# Shaping a minibinder for an OmpA family protein

The target is an OmpA family protein from Rhodocyclales. The site centres on one of its helices, the loop leading into that helix, and a neighbouring strand.

Target sequence: MKLVQRCGIAATVLLLAACGQAPVRTTGQADAVSPVAQEEKALPPVADKPSEAQIMAQVNLDNSVFFPAGGTELDAASLKRLAALAERLKAMEEGIVTLHGYTDHLGSPSYNLAIAEQRVNAVATALRRNGIAATQIRRNAVGSERVPAACRSVQCRRLMRRVELVFGE

Starting minibinder, 66 residues: QSFFDLFYENSKEILKSLDPKDRDKYLIGLFKLIQENYFKTGDEEFYNKAKKVFIELIKKFPGPEQ

Here is the predicted structure of the unmutated complex.
């Protein structure tokens, strides 16, 4: 959707063809020899599927804050943790943090993106109230896209409903 | 702003014209474009405004639950 691509002043009224008036008139076809243009990150042999316990063990508890189903507000424990993580970030020279927002698999994928985005915003706001500049914070709402299929128990789903902070992007 | 009002209204009309099962795909694609633009440009103001439009569209056209 090129509509949201900003090309300077923007053809706000021109919906799809605003900046590119000529989709390239390509008349050539060059199928004579298609180089392998991309190394296939060839599907590796299927790795063993992680068990639910392995999925839960991979969650970084120290660098995450967790949410109830459908919730987007931070509780007092989460605010305290974020204050501590903000101090860690201030100690880094030019530190950057990326916020990855996740949900469990319940609900529609698009709704889960909205929930994840709201969770990321809440965390970003808390970090900014603790003195972190907006330019130090990157926001990445993932939603439910990467929830492993084996993650079905209540305990596993609770761990999926989180914002995870990754330092040093 | 008039751009974001137009963005909302055009997207709303598109969503109304889609079968409900296709609305979720459209909304996911829309958000990915918004986020891709943010990653490329770093334009916080545009990203925040575009996300608000996305959230309002989600409220109006909730996708099917799983």
């Amino acid at each position: 959707m090129k509509l949201v691509q900003r090309c300077g002043i923007a053809a706000t009224v021109l919906l799809l063809a605003a900046c590119g008036q000529a989709p390239v008139r390509t008349t050539g076809q060059a199928d004579a020899v298609s180089p392998v243009a991309q190394e296939e990150k060839a599907l590796p042999p299927v790795a063993d599927k992680p068990s639910e316990a392995q999925i839960m063990a991979q969650v970084n508890l120290d660098n995450s804050v967790f949410f109830p189903a459908g919730g987007t507000e931070l509780d007092a424990a989460s605010l305290k943790r974020l204050a501590a993580l903000a101090e860690r970030l201030k100690a880094m020279e030019e530190g950057i943090v990326t916020l990855h927002g996740y949900t469990d698999h319940l609900g529609s994928p698009s709704y889960n993106l909205a929930i994840a985005e709201q969770r990321v915003n809440a965390v970003a706001t808390a970090l900014r109230r603790n003195g972190i500049a907006a330019t130090q914070i990157r926001r990445n709402a993932v939603g439910s896209e990467r929830v492993p299929a084996a993650c079905r128990s209540v305990q596993c789903r609770r761990l999926m409903r989180r914002v995870e902070l990754v330092f040093g992007e | 702003q008039s751009f974001f009002d137009l963005f909302y209204e055009n997207s709303k009309e598109i969503l109304k014209s889609l079968d409900p099962k296709d609305r979720d795909k459209y909304l996911i694609g829309l958000f990915k474009l918004i986020q891709e633009n943010y990653f490329k440009t770093g334009d916080e103001e545009f990203y925040n405004k575009a996300k608000k439009v996305f959230i309002e569209l989600i409220k109006k056209f909730p996708g099917p639950e799983q």

All structures and binding outcomes here are computed, not measured. Each candidate is built on and compared with the template, meaning the best design so far.

## The binder's tail and second helix

Q: Binder Q66, at the tip of the tail, rests on target P109. Would Q66L give us a better binder?

A: No, a far worse one is predicted. The candidate finds no reliable binding position, so its contacts cannot tell us why.

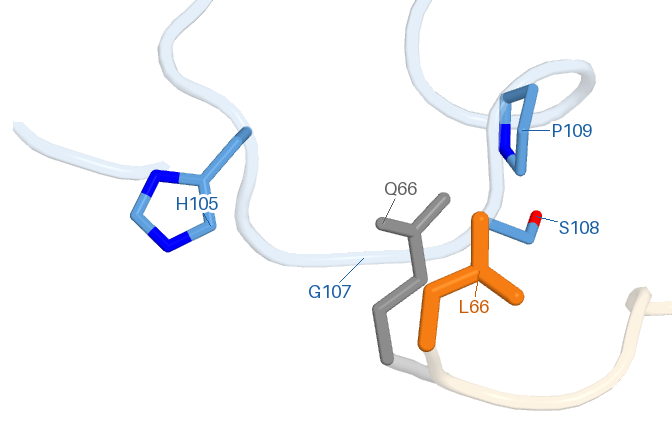
Q66L overlaid on the template's pose near target H105, G107, S108 and P109, with the old side chain gray, the new orange and target residues blue. The close-ups each come from a single predicted structure, whose polar contacts are dashed; the text follows the consensus of the predictions, so the two can differ.

Q: Binder L30, in helix 2, makes no lasting target contact. Is it true that L30A leaves binding unaffected?

A: Yes, predicted binding is essentially unaffected, and the template stays. A30 is likewise unengaged, which probably explains the tolerance, though binder D24 now touches target P109.

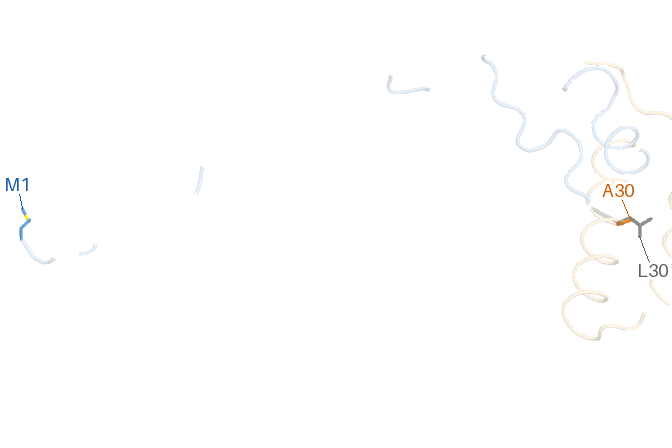
L30A, with target M1.

Q: Binder F7, in helix 1, has no steady partner, while F39 lies against target N140. How do F7R and F39Y together alter the interaction?

A: The predicted interaction is diminished. No dependable pose emerges, and we cannot assign the loss to either substitution.

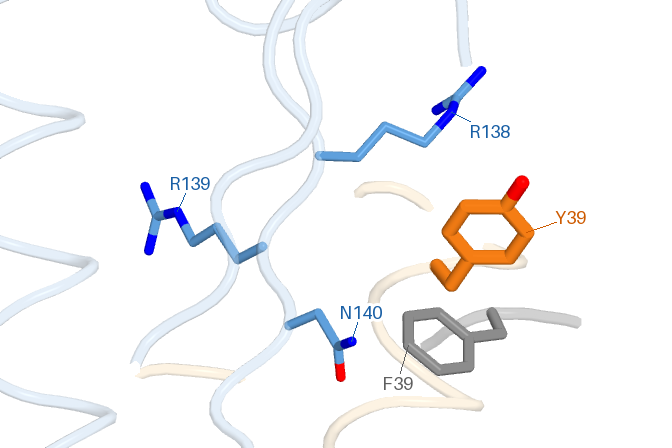
F39Y, with target R138, R139 and N140.

Q: Binder F31 sits against target L113, E117 and A141, and binder K32 forms a salt bridge with target E145. Are F31Y and K32Y likely to make the binder stickier?

A: No, it is predicted to be far less sticky. Its placement becomes uncertain. Tyrosine cannot keep the salt bridge, and a hydroxyl at 31 may disturb packing, so either could contribute.

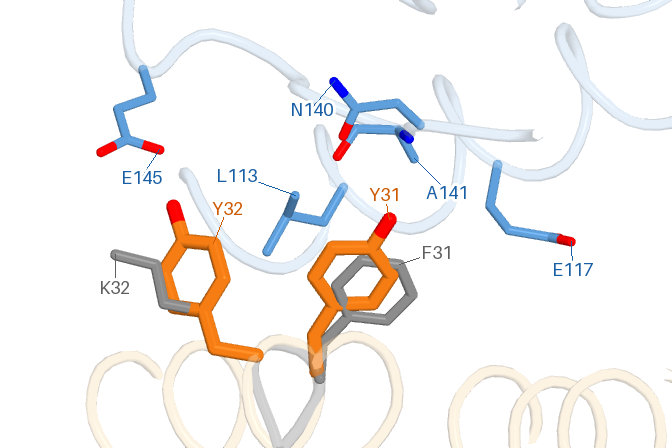
F31Y and K32Y overlaid on the template's pose, with target L113, E117, N140, A141 and E145.

Q: Binder I28 nestles against target P109, S110 and L113. What is your best estimate: does I28V strengthen, weaken or preserve binding?

A: It strengthens binding greatly, by this prediction, and becomes the template. Valine keeps all three partners with one carbon fewer, and the pose shifts. Binder D24 gains a hydrogen bond to target S108 and packing against P109; binder I55 reaches target A114, while binder I58 leaves target Y111. The smaller side chain plausibly lets the helices seat better.

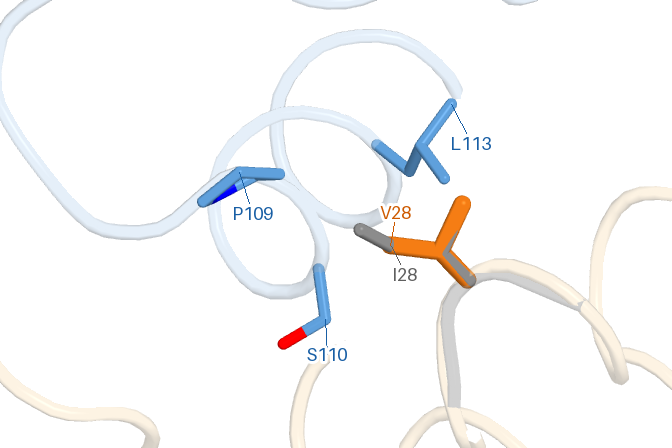
I28V, with the old binder overlaid on the new pose beside target P109, S110 and L113.

## The rim and the central patch

Q: Binder Y26 has no steady contact, and E65 in the tail grazes target G107. Do Y26F and E65Q favour or disfavour binding?

A: Neither, as modelled, so the template stays. F26 remains unengaged. In a shifted pose, Q65 meets target G107 and S108, and binder F3 meets target R6, but these contacts apparently add little.

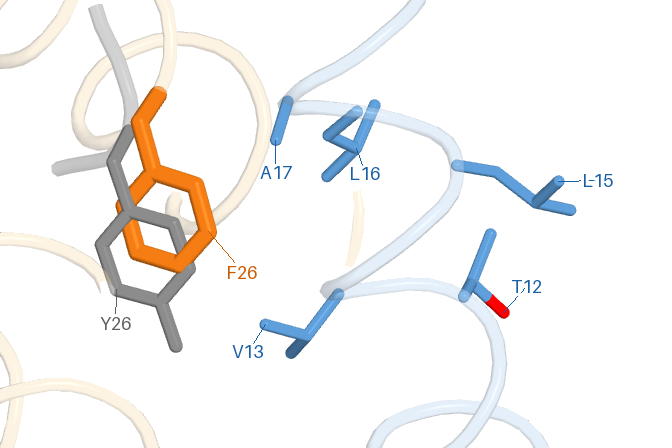
Y26F, with target T12, V13, L15, L16 and A17.

Q: Binder F31 still covers target L113, E117 and A141. Would F31Y alone give us a better binder?

A: No, a worse one is predicted. Y31 keeps L113 and A141 and hydrogen-bonds to E117, but the pose moves. Binder Q35 switches its hydrogen bond from the backbone of target A141 to that of R139, and binder Y38 loses its packing on R139. Accommodating the hydroxyl seems to cost more than its bond repays.

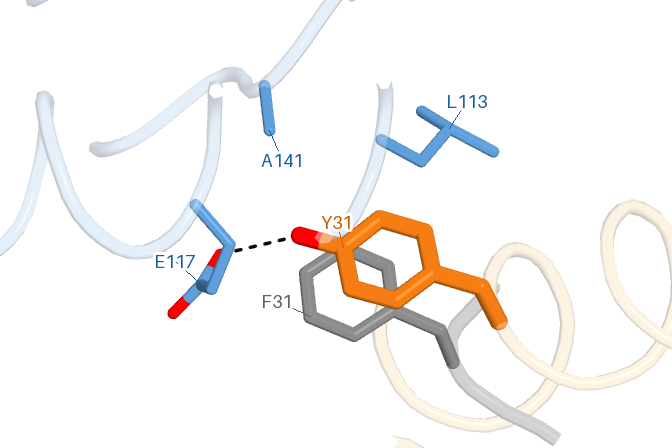
F31Y, with target L113, E117 and A141.

Q: Binder Y26 lacks a steady partner, and G63 only brushes target S108. Is it true that Y26W with G63H leaves binding unaffected?

A: No, predicted binding drops. The pose shifts, yet W26 remains unengaged and H63 still only brushes S108. The contacts do not explain the loss.

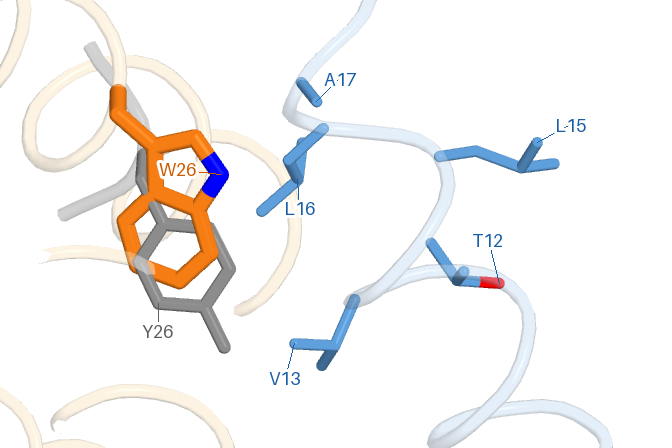
Y26W, with target T12, V13, L15, L16 and A17.

## The target's strand and helix tip

Q: Binder F39 leans on target N140. How does F39H alter the interaction?

A: The predicted interaction is greatly enhanced, and this candidate becomes the template. H39 keeps the N140 contact and hydrogen-bonds to the backbone of target R139, as binder Y38 now does too. A compact ring with polar nitrogens probably suits the strand's available backbone groups, which phenylalanine cannot satisfy.

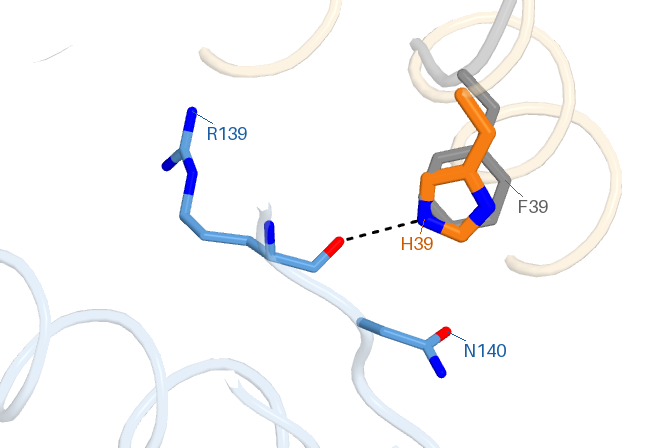
F39H, with target R139 and N140.

Q: Binder E65 now has no lasting target contact. Is E65P likely to make the binder stickier?

A: No, binding is expected to be about unchanged, and we keep the template. The pose shifts, but P65 also has no partner, suggesting that this position contributes little.

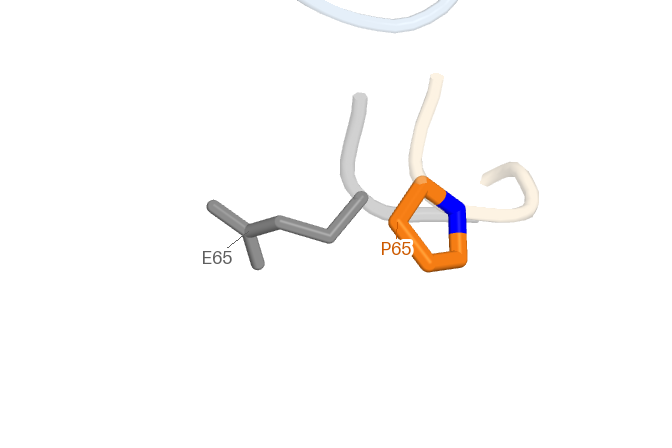
E65P, with the old binder overlaid on the new pose and no target residue near enough to draw.

Q: Binder D24 touches target P109 and hydrogen-bonds to S108 and to both the side chain and backbone of S110. Binder P64 grazes S108. Do D24T and P64N strengthen, weaken or preserve binding?

A: They weaken it greatly, by this prediction. T24 retains only the P109 contact, N64 still grazes S108, and binder Q66 leaves target G107. The lost hydrogen bonds are the likely cause, although the substitutions are not separated.

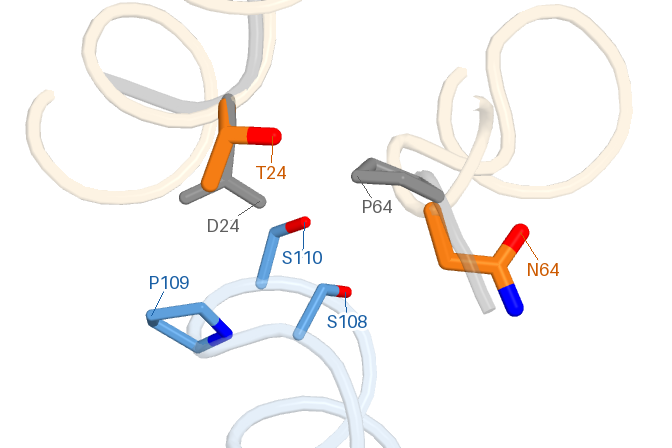
D24T and P64N, with the old binder overlaid on the new pose beside target S108, P109 and S110.

Q: Binder Q35 lies against target N140 and A141, hydrogen-bonding to N140 and the A141 backbone. Does Q35Y favour or disfavour binding?

A: It strongly disfavours predicted binding. Y35 merely touches N140, and the pose shifts. Binder Y38 and H39 lose their bonds to the target R139 backbone, and H39 also leaves N140. The bulky ring probably dislodges a network that the slimmer amide supports.

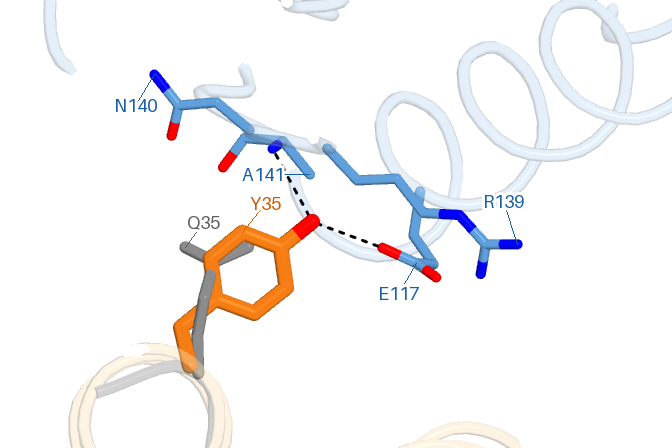
Q35Y, with the old binder overlaid on the new pose beside target E117, R139, N140 and A141.

Q: Binder D24 holds target S108 and S110 by hydrogen bonds and touches P109. Would D24K give us a better binder?

A: No, a far worse one is predicted, with no trustworthy pose. Aspartate can accept bonds from serine hydroxyls and the free backbone NH groups at a helix's start. Long, positive lysine cannot, which likely explains the loss.

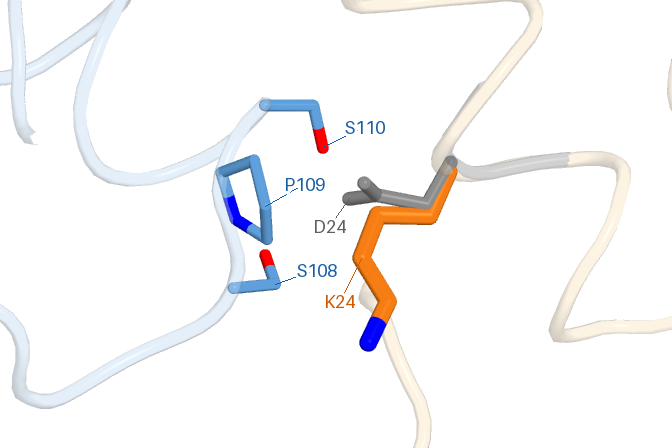
D24K overlaid on the template's pose, with target S108, P109 and S110.

## Along the target's helix

Q: Binder L27 touches target S110, and binder I55, in helix 3, touches target A114. Is it true that L27M with I55F leaves binding unaffected?

A: Yes, computed binding is essentially unaffected, and the template stays. The pose shifts, with F55 spreading across target A114, E117 and Q118 while M27 scarcely reaches S110. A gain and a loss may cancel.

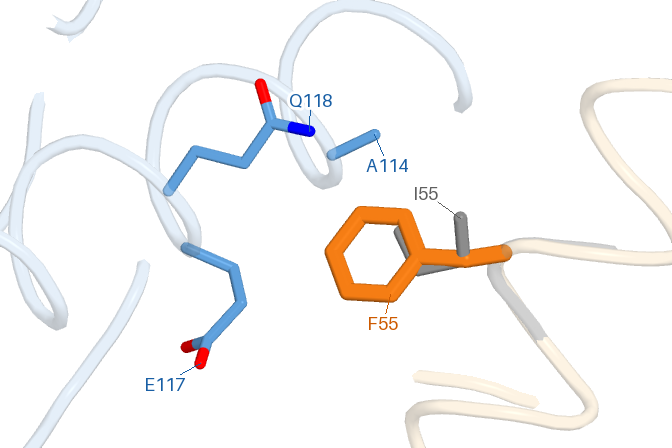
I55F, with the old binder overlaid on the new pose beside target A114, E117 and Q118.

Q: Binder D24 bonds to target S108 and S110, while binder P64 skims S108. How do D24L and P64V alter the interaction?

A: The predicted interaction is greatly diminished, and no convincing pose remains. Leucine is near aspartate in size but its side chain cannot hydrogen-bond. That explanation fits the other losses at 24, though P64V may contribute.

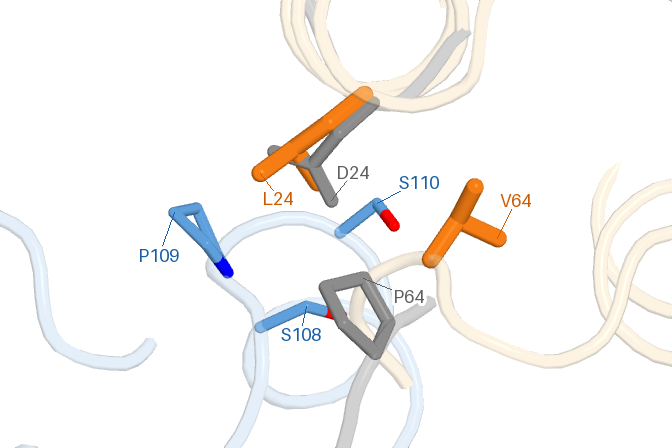
D24L and P64V overlaid on the template's pose, with target S108, P109 and S110.

Q: Binder K51 forms a salt bridge with target E117 and a hydrogen bond with N121, close to the positive R139. Binder F54 rests on target A114. Are K51F and F54Y likely to make the binder stickier?

A: Yes, it is predicted to be stickier, and both enter the template. F51 lies across target A114, E117 and Q118. Y54 keeps A114 and adds packing and a backbone hydrogen bond at target S110. Binder Y47 now touches and hydrogen-bonds to E117, while binder D24 loses its packing on target P109. Broader packing, new bonds and less charge repulsion may outweigh the lost salt bridge, but neither substitution can take sole credit.

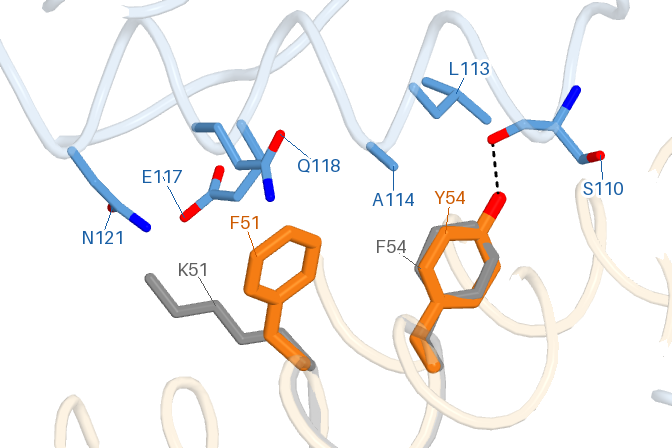
K51F and F54Y, with the old binder overlaid on the new pose beside target S110, L113, A114, E117, Q118 and N121.

Q: Binder D22 has no regular target partner. Does D22E strengthen, weaken or preserve binding?

A: It preserves binding, by this prediction, so we keep the template. E22 retains the charge and remains unengaged, probably explaining the tolerance. Elsewhere, binder E44 gains a salt bridge with target R128, and binder Y54 loses its packing against target S110.

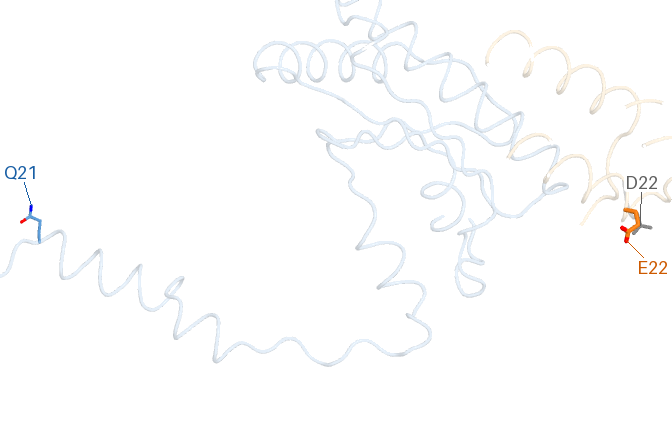
D22E, with target Q21.

Q: Binder Y47 lies against target E117 and R139 and hydrogen-bonds to E117, while binder E65 has no steady contact. Do Y47F and E65P favour or disfavour binding?

A: Neither, as computed, and the template stands. F47 keeps only the E117 packing, and P65 stays unengaged. Binder N48 loses its bond to target R139, while binder E44 gains a salt bridge with target R128. The hydroxyl appears dispensable, perhaps through this compensation.

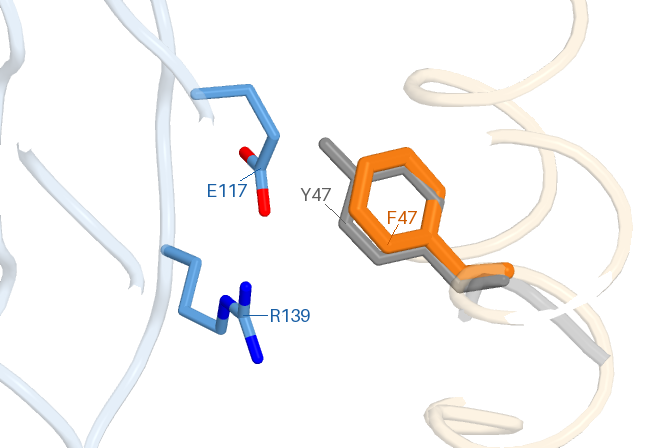
Y47F, with target E117 and R139.

Q: Binder F31 spans target L113 and E117 on the helix and A141 on the strand. Would F31L give us a better binder?

A: No, a far worse one is predicted. L31 reaches only L113, and the pose shifts. Binder Q35 abandons target N140 and A141 for a bond to E117, although binder D24 gains packing on target P109 and S110. Leucine seems too small to bridge helix and strand.

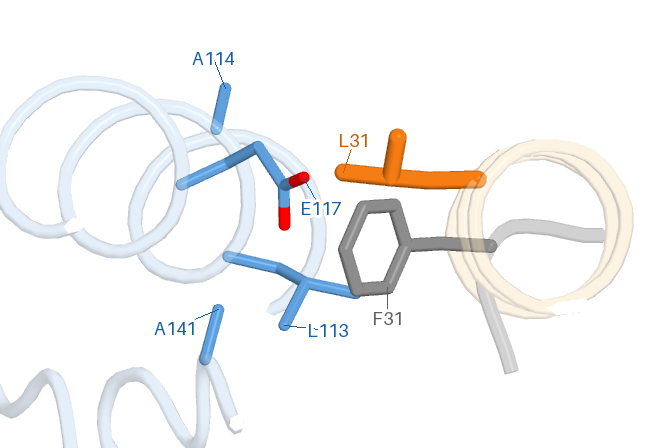
F31L, with target L113, A114, E117 and A141.

## The whole interface

The best design carries I28V, F39H, K51F and F54Y. It is predicted to bind far better than the starting design, with a confidently modelled interface.

Final sequence: QSFFDLFYENSKEILKSLDPKDRDKYLVGLFKLIQENYHKTGDEEFYNKAFKVYIELIKKFPGPEQ

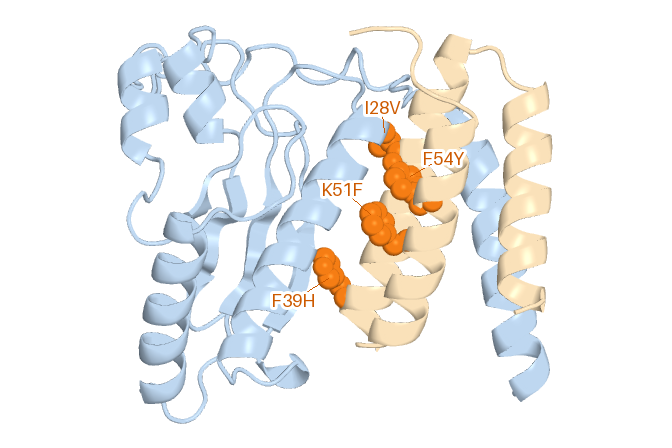
The final complex, with the target pale blue, the binder pale orange and side chains that differ from the start as orange spheres.

At the start of the target helix, the predictions favour aspartate at binder position 24, bonding to target S108 and S110, and valine over isoleucine at binder 28. In the centre, they favour phenylalanine at 31, bridging helix and strand. Along target R139 to A141, they favour hydrogen-bonding side chains of modest size: glutamine at binder 35 and histidine at 39. Against the target helix's face, they favour binder F51 and Y54 as a pair. Salt bridges from binder K32 and E44 to target E145 and R139, respectively, persist, though neither is tested alone.

The predictions argue against removing the hydrogen bonds at binder 24, shrinking F31 or giving it a hydroxyl, and placing tyrosine at 35 or leucine at 66. They tolerate the substitutions tried at 22, 30 and 65, but do not reward a new contact that comes at the expense of the hydrogen bonds along the target's strand.